# A nanobody interface on a ribonuclease P protein

## The starting complex

The starting design was a 125-residue nanobody modelled against two helical stretches and the C-terminal tail of the ribonuclease P protein component from Actinomycetes. Every structure and binding outcome described here was computed, and none was measured.

Target sequence: MLAQQHRMRASAQFSATTRSGARSGRRNLVLYTAKTGEEPTIIGFIVSKAVGNAVTRNKTKRRLRDIIAPFVAENPTGYRVVVRALPPAASAPYTDLETDLTSALATTLKKLGATAREEL

Starting nanobody: QVQLQESGGGLVQAGGSLRLSCAASGRTYSIKTMGWYRQAPGKEREFVATILMGRIILYADSVKGRFTISRDNAKNTVYLQMNSLKPEDTAVYYCAAIAVYYSSSGDYYTYQRYWGQGTQVTVSS

Predicted complex (target, then binder):
Amino acid sequence: MLAQQHRMRASAQFSATTRSGARSGRRNLVLYTAKTGEEPTIIGFIVSKAVGNAVTRNKTKRRLRDIIAPFVAENPTGYRVVVRALPPAASAPYTDLETDLTSALATTLKKLGATAREEL
Amino acid sequence: QVQLQESGGGLVQAGGSLRLSCAASGRTYSIKTMGWYRQAPGKEREFVATILMGRIILYADSVKGRFTISRDNAKNTVYLQMNSLKPEDTAVYYCAAIAVYYSSSGDYYTYQRYWGQGTQVTVSS
């Protein structure tokens, strides 16, 4: 349920975020976060053919999009986030993807100084 | 489906402290975020603090360093410790939550935001 205004589309945005954003890796994904101030928050997904066929890639992308939606709802401006799925994501339980995405996002936000108490 | 009940509001002198509580009931295993918003007279409801997806803590700039959000997972309760209170903190404070529900197929998720009834915080100068 990620609105069109919150979807990253330009390759330059992907490149800038992965090059200079804060990075955190987990078993099922790597996550990159950049702080932009006042621009709408946008989320990009990288789900390559290494993850699986088109059905598997679309399912994986949909699950990751749904997992990060609460972050966008609470932060409609100020961030660019790229989520790169790794091959294990294809067969991971939803709860494992949720744990990986959430903990990786928390780590990148801490690196950016965006949270006061991250790990309680 | 989810009910939120705030407590702990009241009248306090500037520089003082209050602790708000919000207990969630109902389908609490579906809750992905819990946090606080506030609405001062004549203003729009504004974000205060949230515990997002069980781990990510965010604060509004106006309260950072003075307010602390925490959670007791066993009680499905979130707390807001408000220190160094200022008259501009005067508002109705609302507990907020986002819950996720599964579709009948199990592959589709719906998000629903819930609000408490609010608790008044008044900071006198």

Residues are numbered sequentially along each chain, without an antibody numbering scheme. In CDR2, binder L52 and M53 lay against target P70, also reaching target F71 and T102, respectively. Binder R55 and I56 followed the target helix from T102 to L109, while binder I57 and Y59 met the tail. CDR3 covered target D66, A69 and A73. Salt bridges joined binder K32 to target E98 and binder R113 to target E74, which also hydrogen-bonded to Y37 of the nanobody framework.

Each round made replacements in the template, meaning the best nanobody up to that point.

## CDR2 and its neighbouring loops

Round 1 replaced M with T at position 53, where the methionine had spanned target P70 and T102. Prediction placed the variant below the template. Its pose was uncertain, but a short, branched threonine plausibly could not bridge the two helices.

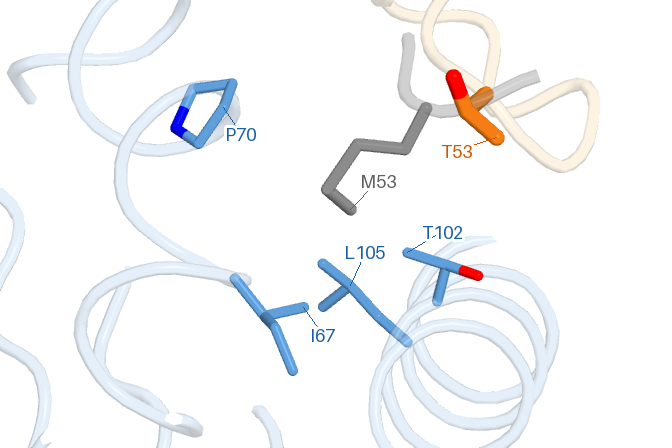
M to T at position 53, with the old side chain in gray, the new one in orange, and target I67, P70, T102 and L105 in blue. These views use one predicted model apiece and draw its polar contacts as dashes; the discussion ignores those that don't recur across predictions.

Round 2 changed T to R at position 110, a CDR3 site without persistent target contact. Predicted affinity turned out higher, and the variant became the template. The arginine found no steady partner either, and binder R55 lost its packing against target S103, so the contacts did not explain the gain.

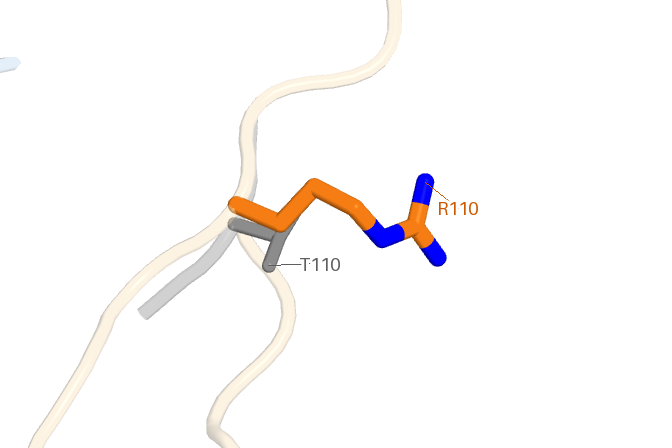
T to R at position 110, with the earlier binder superposed on the new pose and no target residue near enough to draw.

Round 3 changed T to R at position 50, which had only grazed target E74. The sequence was predicted to bind far more loosely and could not be placed reliably. Although arginine can pair with glutamate, this site may have lacked room for it.

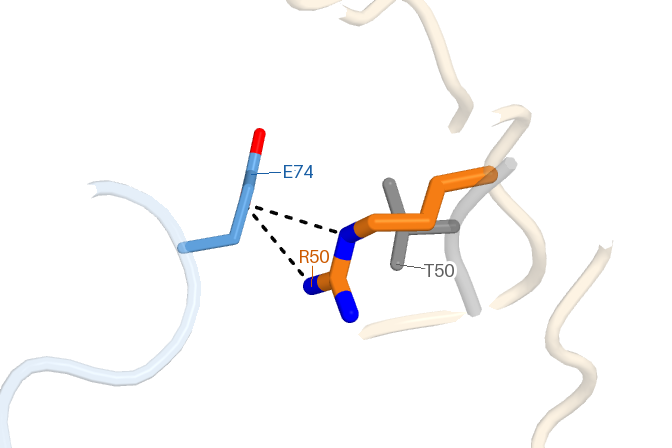
T to R at position 50, beside target E74.

Round 4 changed G to I at position 54, which had marginal contact with target L120. The replacement likely disfavored complex formation in the model. The isoleucine made no lasting contact. Binder R55 regained target S103, but binder I57 lost target R117, and binder R113 lost a hydrogen bond to the backbone of target A73. Glycine may have permitted a loop shape that isoleucine resisted.

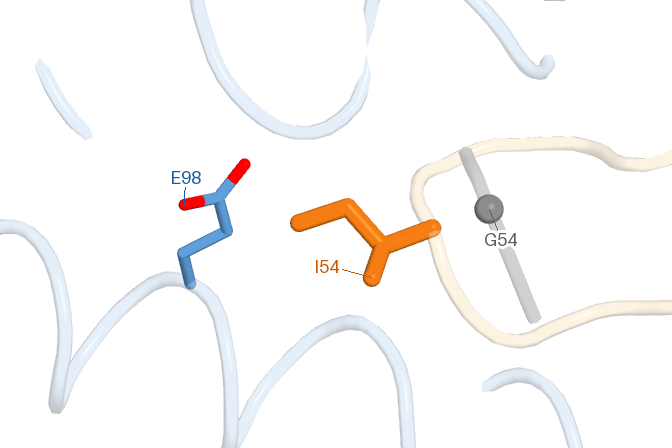
G to I at position 54, with target E98.

Round 5 combined K to E at position 32 with Y to F at position 59. In the template, the lysine rested on target P70 and the tyrosine had no consistent contact. The calculation put the pair far below the template, with no dependable pose. Repulsion from target E98, the lysine's partner in the starting design, was a possible cause, but neither replacement was tested alone.

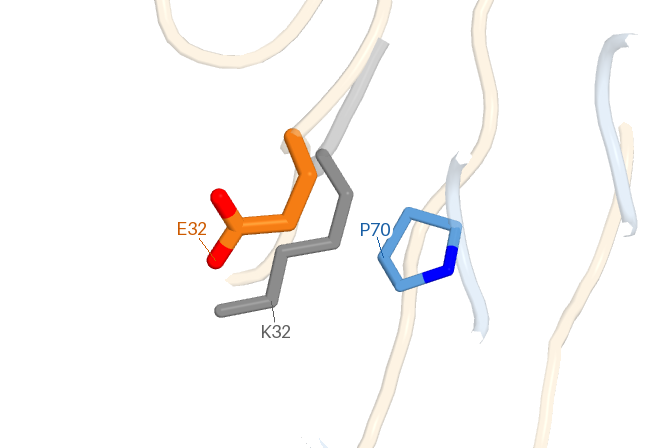
K to E at position 32, overlaid on the earlier pose near target P70.

## CDR2 along the helices and tail

Round 6 changed I to P at position 57, where the isoleucine had leaned on target R117. Computed affinity was much lower, and no clear binding mode emerged. Proline restricts the backbone and lacks an amide hydrogen, so it may have distorted CDR2.

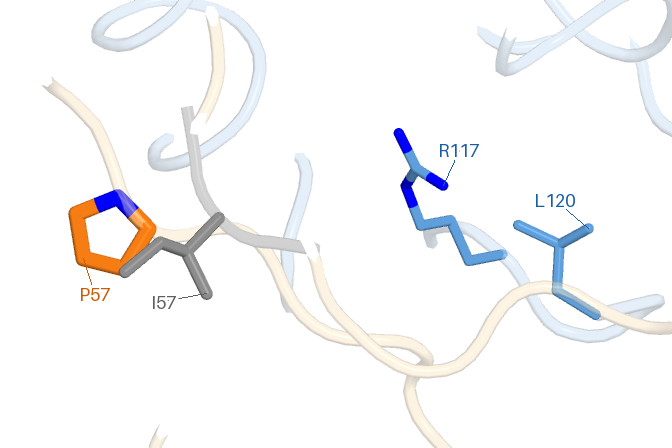
I to P at position 57, with target R117 and L120.

Round 7 changed L to Y at position 52, which had packed against target F71. The sequence was expected to bind far more loosely, and its placement was unresolved. A larger, rigid ring with a hydroxyl probably fitted poorly into the nonpolar space that held leucine.

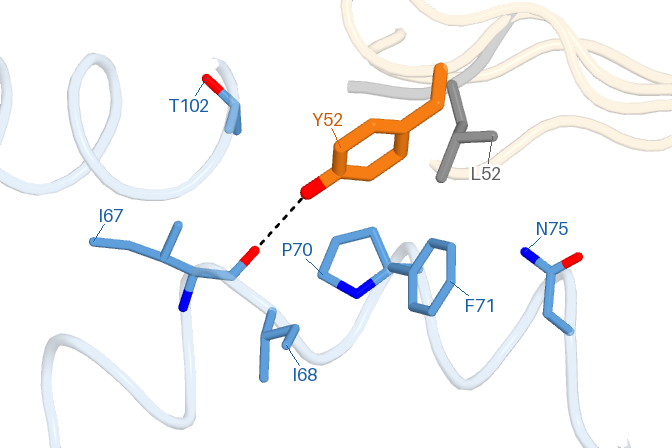
L to Y at position 52, among target I67, P70, F71, N75 and T102.

Round 8 changed I to V at position 56, which had contacted target T102, L105 and A106. The replacement was predicted to disfavor complex formation strongly, and it yielded no trustworthy pose. Valine is only one carbon smaller, suggesting that this helical patch depended on the particular reach and shape of isoleucine.

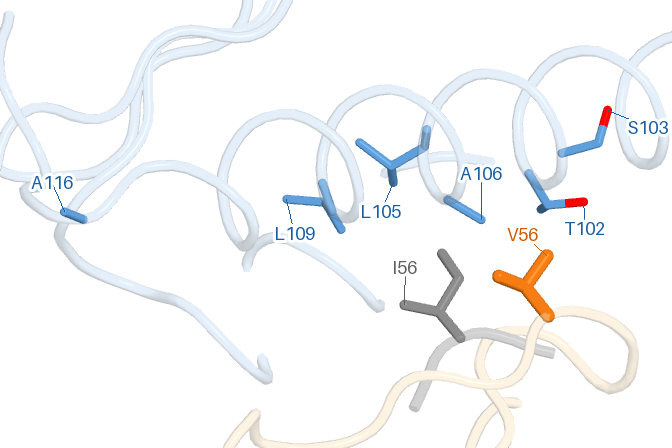
I to V at position 56, facing target T102, L105, A106 and L109.

Round 9 paired M to L at position 53 with L to Y at position 58. The methionine had lain across target P70 and T102, while binder L58 had brushed target N75, L109, A114 and T115. Modelling placed the variant far below the template and left its orientation uncertain. Branching at position 53, added bulk at position 58, or both could have been responsible.

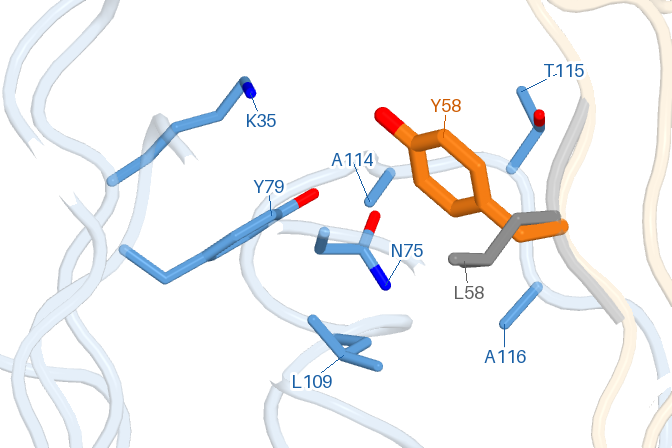
L to Y at position 58, overlaid on the earlier pose near target N75, L109, A114 and T115.

Round 10 changed I to T at position 56, again opposite target T102, L105 and A106. Predicted affinity came out far lower, without a well-defined complex. Threonine kept the branching but was shorter and more polar, probably a poor match for this largely nonpolar surface.

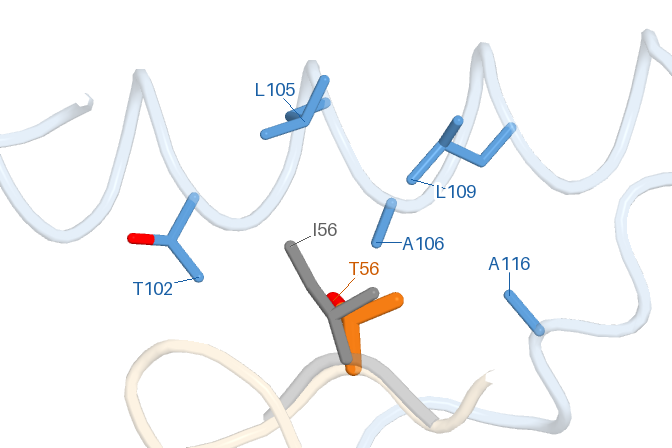
I to T at position 56, superposed on the earlier pose with target T102, L105, A106 and L109.

Round 11 changed I to Q at position 56, against the same helical patch. The sequence was computed to bind much more loosely and had no reliable pose. Glutamine offered length but ended in a polar amide. Together with valine and threonine, it suggested that the site required both sufficient size and nonpolar character.

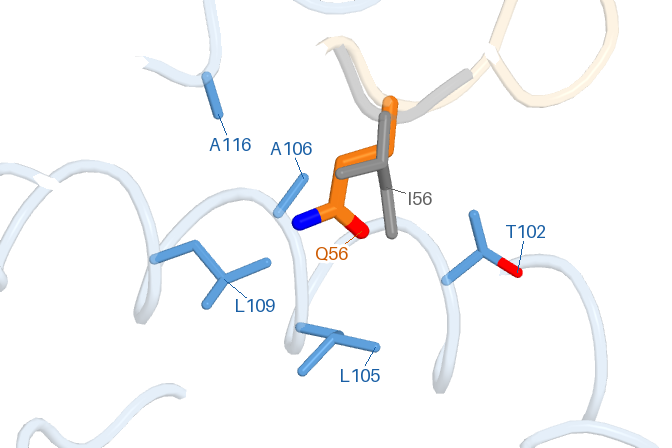
I to Q at position 56, superposed on the earlier pose with target T102, L105, A106 and L109.

Round 12 changed L to W at position 58, where the leucine had lightly touched target N75, L109, A114 and T115. By prediction, the replacement strongly disfavored complex formation, and no convincing arrangement was found. The ring may have been too large for the space beside the tail, a reading also compatible with the tyrosine variant of round 9.

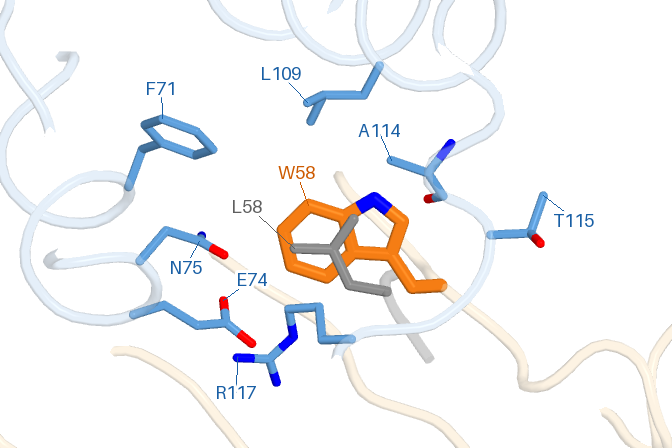
L to W at position 58, among target F71, N75, L109, A114 and T115.

## CDR3 and CDR1 around target P70 to E74

Round 13 changed R to I at position 113. The arginine had formed a salt bridge with target E74 and a hydrogen bond to the backbone of target A73. The prediction ranked this variant far below the template, with its pose in doubt. An isoleucine side chain can make neither interaction, which probably accounted for the decline.

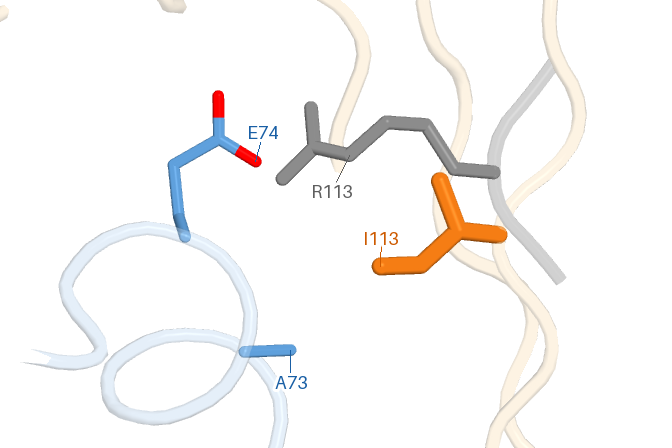
R to I at position 113, beside target A73 and E74.

Round 14 combined T to S at position 33 with I to L at position 98. The threonine had packed against and hydrogen-bonded to target E74, and the isoleucine had contacted target A73 and E74. Modelled affinity turned out higher, and both replacements joined R110 in the template.

The serine kept both interactions with target E74, while the leucine packed against E74 alone. Binder R55 gained contact with target S103, binder V100 met target P70, and binder Y102 hydrogen-bonded to the backbone of target D66. Binder I57 left target R117, and binder R113 lost its bond to target A73. The loops may have settled more favorably against the helices, although the effects of the two replacements could not be separated.

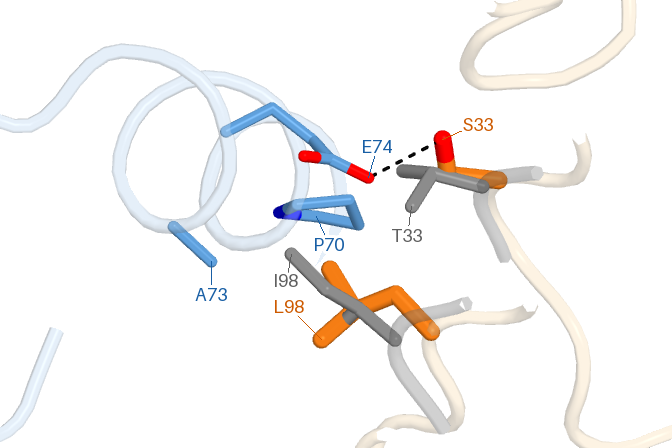
I to L at position 98 and T to S at position 33, with target P70, A73 and E74.

Round 15 changed V to P at position 100, where the valine had rested against target P70. The sequence was predicted to bind more tightly and was kept. The proline had no stable target contact, but new packing joined binder T50 to target E74, binder L98 to target A73, and binder Y111 to target P70. Binder S33 and L98 stopped packing against target E74, and binder Y102 lost its bond to target D66. Proline may have acted indirectly, by restraining CDR3 in a shape suited to the helix.

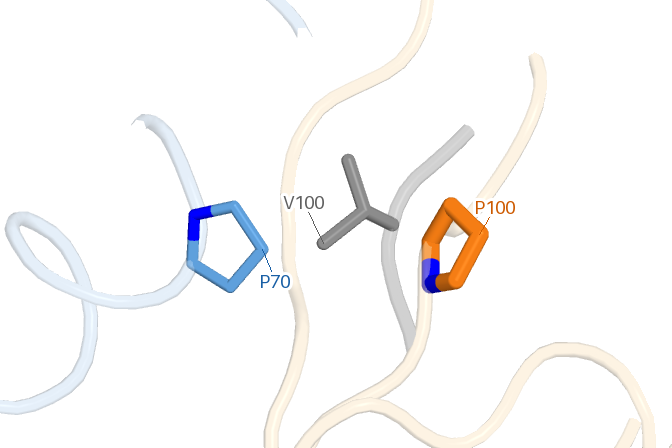
V to P at position 100, near target P70.

## The interface as a whole

The best design carried T to S at position 33, I to L at position 98, V to P at position 100 and T to R at position 110. Its predicted binding was far better than that of the starting design, and its interface was modelled with confidence.

Final nanobody: QVQLQESGGGLVQAGGSLRLSCAASGRTYSIKSMGWYRQAPGKEREFVATILMGRIILYADSVKGRFTISRDNAKNTVYLQMNSLKPEDTAVYYCAALAPYYSSSGDYYRYQRYWGQGTQVTVSS

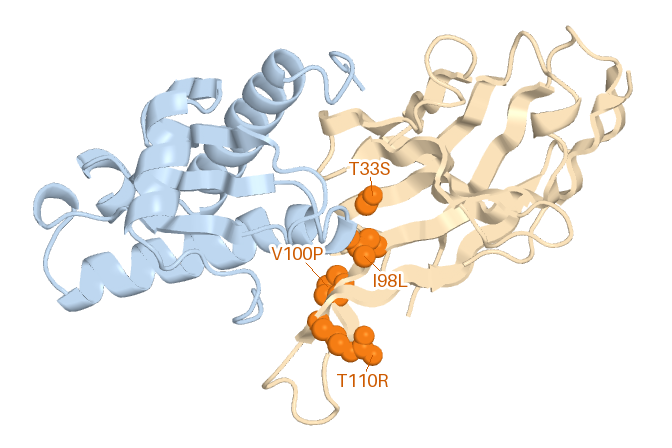
The final complex, with the target in pale blue, the binder in pale orange and the side chains that differ from the start as orange spheres.

The predictions favored a closely fitted, nonpolar CDR2 surface across both target helices. This meant leucine at binder position 52 against target P70 and F71, a flexible methionine at 53 extending to target T102, and isoleucine at 56 against target L105, A106 and L109. In CDR3, an aliphatic L98 and an aromatic Y111 covered target P70 and A73.

Around this core, the favored design met the target's acidic residues with positive charges and hydroxyl groups: binder R113 and S33 at target E74, binder K32 at target E98, and binder Y109 at target D66. The predicted gains came from a conservative pair of replacements near target E74 and from CDR3 residues P100 and R110, neither of which steadily touched the target.

The predictions argued against shorter or polar side chains at binder position 56, threonine at 53, and the larger residues tried at 50, 52 and 58. They also favored keeping glycine at 54, avoiding proline at 57, and preserving the arginine at 113.